# Shaping a minibinder against a DinB-like protein

The target is a DinB-like domain-containing protein from Chloroflexota.

Target sequence: MKSTSELATYRQLFDNMVHDIELLLEELPAEALLWKPFEHSPWRGPAGSLGWLIAHAISSTYYLLRRAEWTMGRLEWNAVDGDEGSEEFGPANHDPVYLLARAQRMQTYVHQFLDSLSPQDLEASRPHPFESERILTVRYDIQHAFEHMSRHIGHAELTRQLWALQAAKAS

Starting binder: MKYSALSFLKNYYDDNEEDSPFSDVFDEMVALLKAGDYDGVEEILEEKKEKYPKLVDYMMQKIEEDR

The predicted pose of the binder on its target:
Amino acid sequence: MKSTSELATYRQLFDNMVHDIELLLEELPAEALLWKPFEHSPWRGPAGSLGWLIAHAISSTYYLLRRAEWTMGRLEWNAVDGDEGSEEFGPANHDPVYLLARAQRMQTYVHQFLDSLSPQDLEASRPHPFESERILTVRYDIQHAFEHMSRHIGHAELTRQLWALQAAKAS
Amino acid sequence: MKYSALSFLKNYYDDNEEDSPFSDVFDEMVALLKAGDYDGVEEILEEKKEKYPKLVDYMMQKIEEDR
């Protein structure tokens, strides 16, 4: 009876997204990570380099899953937005080996967190610390984390496609 | 360089809809934080404090951690 459960589904979704990052970085030259399609977004959505998009997807996943831990009382809020800033904004986010290692470390954290939960833990709730009318649940925080990560991977995948298109035209 | 304020700003902005407390000043705050112009960021935060006091106080704390 080891078929898909809600927690097992979340684990599978995050594993798929880490695999997507592995594919994005496979045989990618480092200069592609520096490339930006635009300096300012011409509509809605982020503006940033391919490397930053991947780095941010990892950082926001840590943030939202740490927020789930805060929602269930395991962390203080200062630990939620921990020390990911240097990993997101530092120059190493132009290095595909570093980004891959960081994604794999995040995957380990995701596995440890999800493995620590019972189904009942998903219902734990807490008012948002800055918006008291907004009630968070552990389930919402997890679902929000994979929704956000998937969206940023989509941005990164399109950015890589645009980089490849412009690189082919320049040669 | 320390990035706790920038990291929180990006995560909080990304977590909220387009009408977040910082949506109208987000690009300006990011530029000031990247330049280390914490006084400029604090001027913006003071204008937001009446409506969003807890959020502003937390952001001020993150700025102090980065100084």

Every structure and binding effect here is a computed estimate that only experiments could confirm.

## Mutant 1: Asn11→Tyr

Asn11, in the binder's first helix, rests against target Tyr63. Should we expect Asn11→Tyr to boost binding?

Result: No, expect a decline, so the starting design remains the parent sequence. Tyr11 touches target His56, Ser59, Ser60, Tyr63 and Glu84 and hydrogen-bonds to Glu88. Despite this reach, the ring may fit less well than a small polar group.

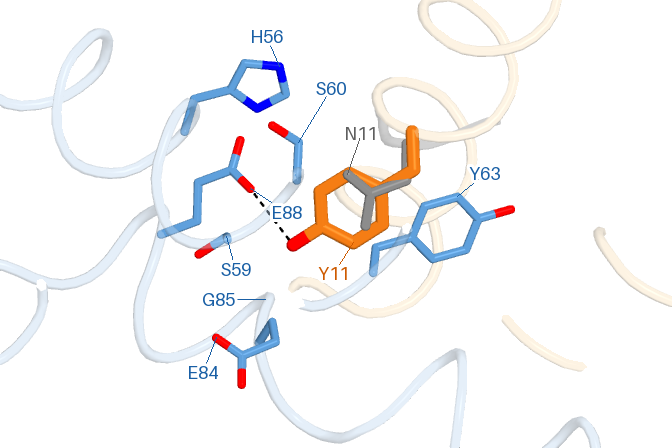
Asn11→Tyr near target His56, Tyr63 and Glu88, with the old side chain gray, the new one orange and target residues blue. Dashes in these pictures mark polar contacts in a single prediction; the text goes by what most predictions agree on, which may be fewer bonds.

## Mutant 2: Asn11→Val

Valine is closer in size to binder Asn11, which lies on target Tyr63. What effect does Asn11→Val have on binding?

Result: Unfavourable: predicted binding suffers, and Asn11 stays. Val11 meets target Ser60 and Tyr63, while binder Ser7 gains a hydrogen bond to target Glu88. Since a small replacement also loses, asparagine's polarity or shape probably matters.

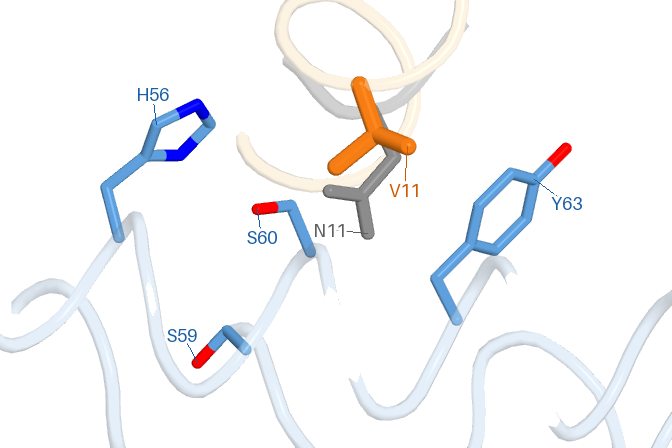
Asn11→Val beside target Ser60 and Tyr63.

## Mutant 3: Lys10→Glu + Asn16→Asp + Gln61→Glu

Binder Lys10, in helix 1, leans on target Trp52 and Phe89. Loop residue Asn16 grazes target Glu131 and Arg134, and Gln61 in helix 4 grazes target Asn78. Does binding drop?

Result: No, it holds steady in the prediction, and the parent sequence is kept. Glu10 retains only target Phe89, Asp16 and Glu61 make no lasting contact, and binder Pro21 reaches target Glu131. The lost contacts may be minor or offset.

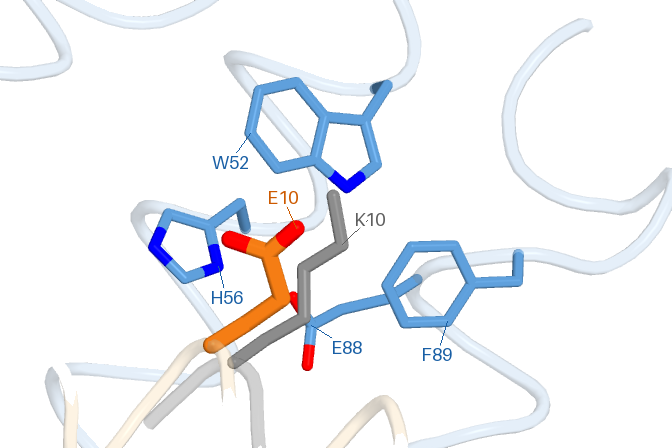
Lys10→Glu near target Trp52 and Phe89.

## Mutant 4: Lys62→Tyr

Binder Lys62, in helix 4, forms a salt bridge with target Asp81. What is the binding outcome of Lys62→Tyr?

Result: Impaired binding is predicted, so Lys62 stays. Tyr62 only brushes target Phe130. The binder shifts, pulling its Tyr3, Phe8 and Lys10 off target Phe89, Asp81 and Trp52, respectively, while making new contacts near its N-terminus. A neutral ring probably suits this acidic neighbourhood less than a flexible, positive side chain.

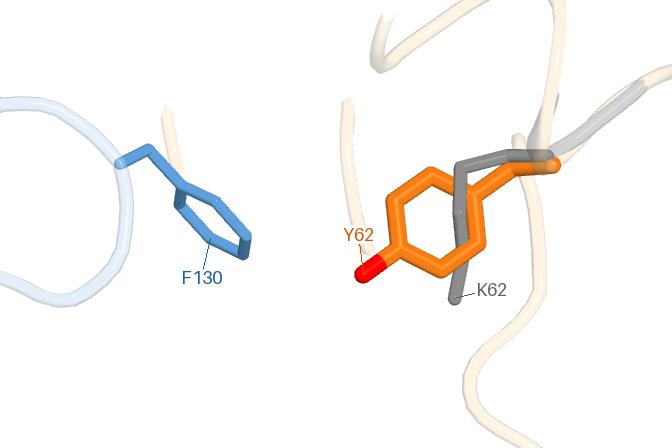
Lys62→Tyr near target Phe130, with the old binder laid onto the new pose.

## Mutant 5: Asp14→Gln

Asp14, in the binder loop after helix 1, hydrogen-bonds to target His148 and His152. Following Asp14→Gln, how does the binder compare with the parent sequence?

Result: It is predicted to bind worse and is set aside. Gln14 keeps target His148, loses His152 and adds a backbone hydrogen bond to His144. The longer side chain may fit awkwardly among these histidines.

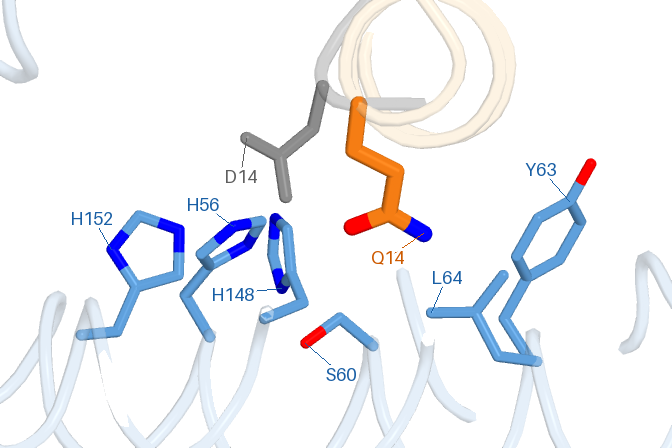
Asp14→Gln near target His56, His148 and His152.

## Mutant 6: Lys10→His + Tyr13→Glu + Asp14→Pro

Binder Lys10 contacts target Trp52 and Phe89, loop residue Tyr13 has no stable partner, and Asp14 bonds to target His148 and His152. Should we expect these substitutions to boost binding?

Result: Yes, a boost is predicted, and this becomes the parent sequence. His10 keeps both aromatic partners, Glu13 skims target His144, and Pro14 has no lasting contact. Binder Lys54 reaches target Phe130. Proline might usefully stiffen the loop, but no single substitution can take the credit.

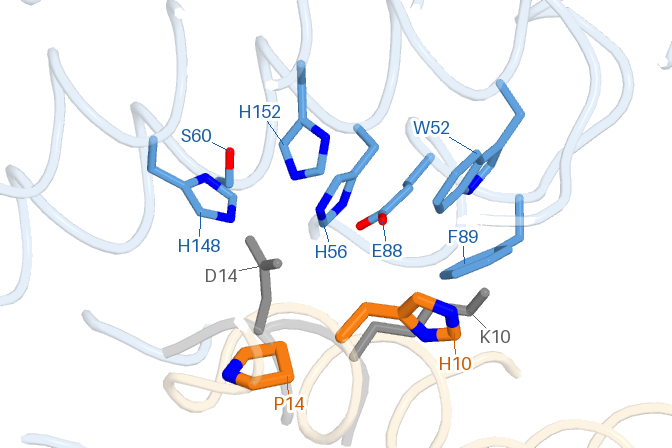
Lys10→His and Asp14→Pro near target Trp52, Phe89, His148 and His152.

## Mutant 7: Glu13→Gly

Glu13, in the binder loop, makes only glancing contact with target His144. What effect does Glu13→Gly have on binding?

Result: Favourable: predicted binding improves, and Gly13 is carried forward. Glycine makes no steady contact itself, but binder Asp15 gains hydrogen bonds to target His56 and His148, plus a backbone hydrogen bond to Arg151. Glycine's conformational freedom probably lets the loop bring Asp15 into place.

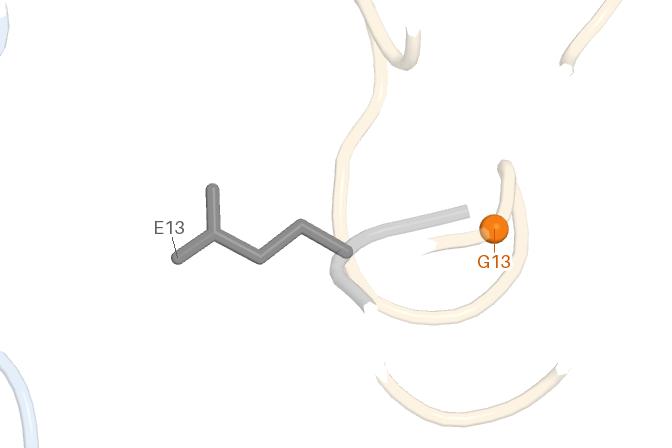
Glu13→Gly, with the old binder laid onto the new pose and no target residue close enough to draw.

## Mutant 8: Met1→Arg

Met1, at the binder's N-terminus, has no regular contact with the target. Does binding drop with Met1→Arg?

Result: No, predicted binding holds steady, and Met1 is retained. Arg1 finds no partner either, which probably explains why its charge makes little difference.

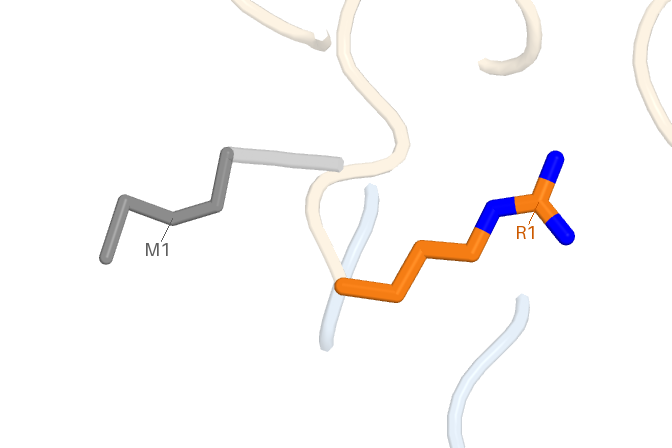
Met1→Arg, with the old binder laid onto the new pose and no target residue near enough to show.

## Mutant 9: Phe8→Lys + His10→Phe + Tyr12→Gln

In binder helix 1, Phe8 lies against target Asp81 and Phe130, and His10 against target Trp52 and Phe89. Tyr12 touches target His128 and hydrogen-bonds to Glu131 and Arg134. What is the binding outcome?

Result: Severely impaired binding is predicted, and the parent sequence stands. Lys8 and Gln12 hydrogen-bond to target Asp81, while Phe10 adds target Pro46 and His56. The binder shifts, and its Asp15 trades target His56, His148 and Arg151 for salt bridges with Arg67 and Arg134. That rearrangement may be the cost, though the substitution responsible is unclear.

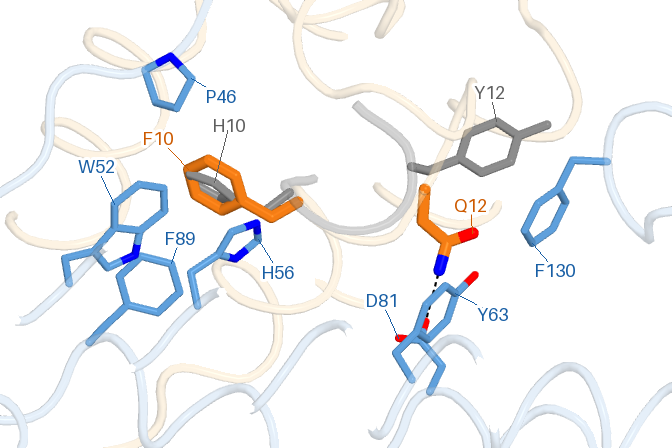
His10→Phe and Tyr12→Gln near target Trp52, His56, Asp81 and Phe89.

## Mutant 10: Ser7→Asp + His10→Asp + Tyr12→Asp

In binder helix 1, Ser7 lightly touches target Glu84, Gly85, Glu88 and Phe89. His10 rests on target Trp52 and Phe89, and Tyr12 contacts target His128, Glu131 and Arg134. How does this mutant compare with the parent sequence?

Result: It is predicted to bind far worse and is discarded. No reliable bound arrangement emerges, so its contacts are unknown. Plausibly, the aspartates are repelled by the target's acidic residues, and the lost rings remove packing.

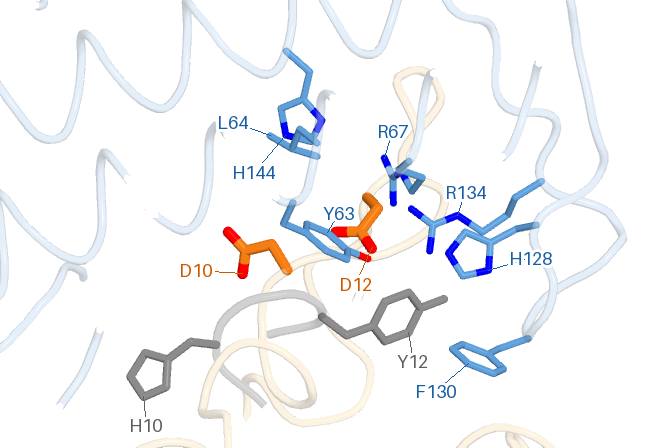
Tyr12→Asp and His10→Asp, laid onto the earlier design's pose, with target Tyr63, Arg67, Phe130 and Arg134.

## Mutant 11: Tyr3→Ser + Glu18→Ile + Lys62→Arg

Tyr3, in the binder's opening loop, covers target Gly85, Ser86, Phe89 and Gly90. Loop residue Glu18 has no steady partner, and Lys62 pairs with target Asp81. Should we expect a boost in binding?

Result: No, expect a steep decline; the parent sequence stays. Ser3 only skims target Ser86 and Phe89, Ile18 finds no partner, and Arg62 hardly reaches target Asp81. Losing tyrosine's broad face over this glycine-rich patch is a plausible cause, though not an isolated one.

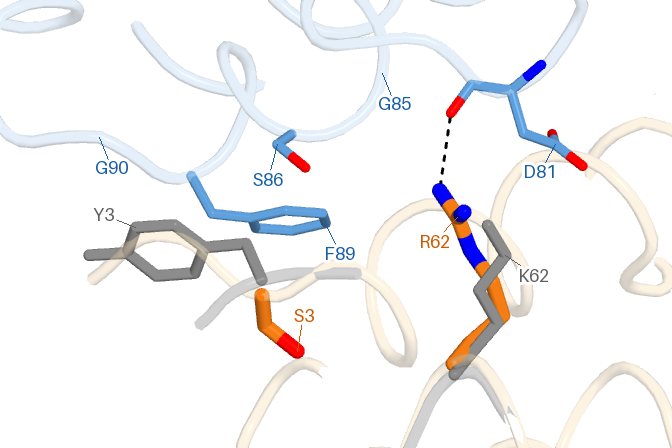
Tyr3→Ser and Lys62→Arg near target Asp81, Gly85, Ser86 and Phe89.

## Mutant 12: Phe8→Ile

Phe8, in binder helix 1, sits against target Asp81 and Phe130. What effect does Phe8→Ile have on binding?

Result: Neutral: predicted binding is about the same, and Phe8 is kept. Ile8 touches only target Asp81. Binder Tyr12 swings from target His128 and Glu131 to Trp77 and Asp81, while binder Lys62 loses its salt bridge. These gains and losses may cancel.

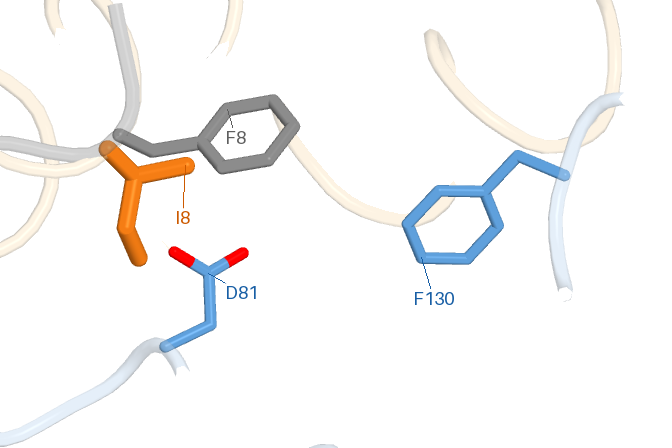
Phe8→Ile beside target Asp81 and Phe130.

## Mutant 13: Tyr3→His + Asn11→Ile + Leu55→Trp

Binder Tyr3 spans target Gly85, Ser86, Phe89 and Gly90. Asn11 touches target Tyr63 and now also hydrogen-bonds to Asp81, while Leu55 in helix 4 meets target Phe130. Does binding drop?

Result: Yes, predicted binding drops sharply, and the mutant is dropped too. His3 keeps only target Gly85 and Phe89, and Ile11 loses the hydrogen bond. Trp55 spreads across target His128, Phe130 and Glu131, apparently displacing binder Tyr12 toward target Tyr63. Any of these changes could contribute.

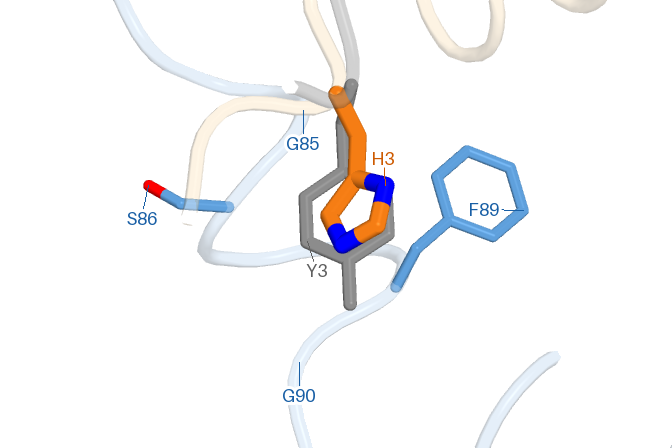
Tyr3→His beside target Gly85, Ser86, Phe89 and Gly90.

## Mutant 14: Lys62→Arg

Binder Lys62, salt-bridged to target Asp81, now changes alone. What is the binding outcome of Lys62→Arg?

Result: Essentially unchanged binding is predicted, so Lys62 remains. Arg62 preserves the positive charge and the salt bridge. This suggests that the decline in mutant 11 involves Tyr3→Ser, Glu18→Ile or both.

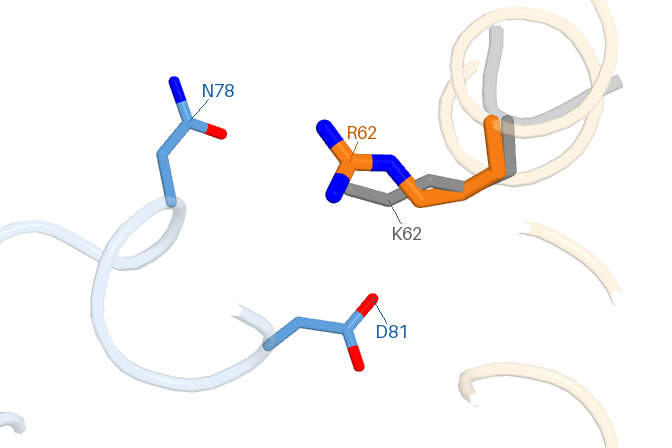
Lys62→Arg near target Asn78 and Asp81.

## Mutant 15: Tyr12→His

Tyr12, in binder helix 1, touches target His128 and hydrogen-bonds to Glu131 and Arg134. Following Tyr12→His, how does the binder compare with the parent sequence?

Result: It is predicted to bind better and becomes the new parent sequence. His12 hydrogen-bonds to target Asp81 and nestles against Phe130. Binder Tyr58 loses its hydrogen bond to Asp81, and Lys62 its salt bridge. A compact polar ring may serve this acidic and aromatic pair well enough to outweigh those losses.

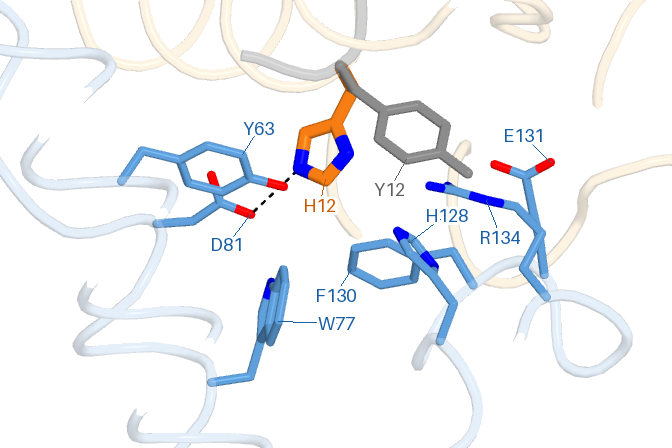
Tyr12→His near target Asp81, His128, Phe130 and Glu131.

## Mutant 16: Asn11→Ile

Binder Asn11 still lies on target Tyr63 and hydrogen-bonds to Asp81. Should we expect Asn11→Ile to boost binding?

Result: No, expect a large decline, so Asn11 stays. Ile11 keeps target Tyr63 but cannot bond to Asp81, and binder Tyr3 slips off target Ser86. Alongside the tyrosine and valine mutants, this suggests a need for a small polar residue, and it could account for mutant 13.

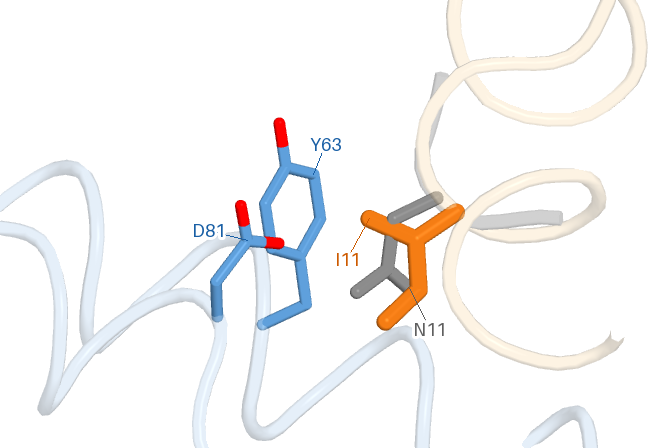
Asn11→Ile beside target Tyr63 and Asp81.

## What the predictions favor

Mutant 15 is the best design, carrying Lys10→His + Tyr12→His + Tyr13→Gly + Asp14→Pro. It is predicted to bind far better than the start, with a confidently modelled interface.

Final binder: MKYSALSFLHNHGPDNEEDSPFSDVFDEMVALLKAGDYDGVEEILEEKKEKYPKLVDYMMQKIEEDR

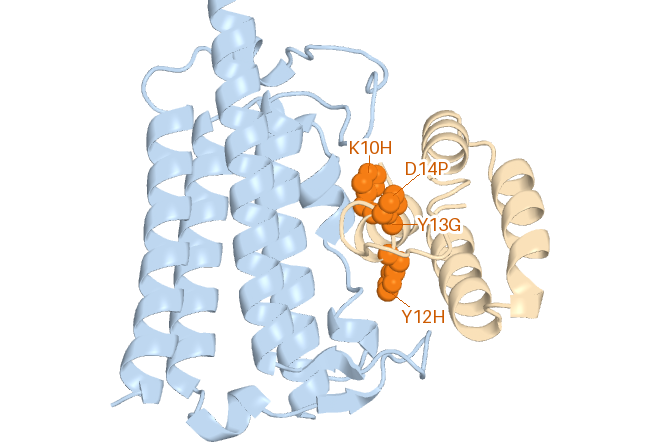
The final complex, with the target pale blue, the binder pale orange and side chains that differ from the start as orange spheres.

The predictions favor covering the target's exposed aromatic residues. Binder Tyr3, Leu6 and His10 gather on target Phe89, while binder Phe8, His12, Leu55 and Tyr58 surround target Phe130. Binder position 3 seems to prefer a broad ring, whereas position 8 tolerates isoleucine.

Target Asp81 is best served by compact hydrogen-bonding residues, binder Asn11 and His12. Lysine or arginine suits binder position 62, although its salt bridge is dispensable.

In the binder loop, Gly13 and Pro14 appear to position the polar residues that follow. Asp15 engages target His56, His148, Arg151 and His152; Asn16 bonds to target Ser60, His144 and His148; and Glu17 pairs with target Arg67 and Arg134.

The predictions argue against hydrophobic or bulky residues at binder position 11, glutamine at 14, tyrosine at 62 and clustered aspartates in helix 1. Extra contacts alone are a poor guide to predicted binding.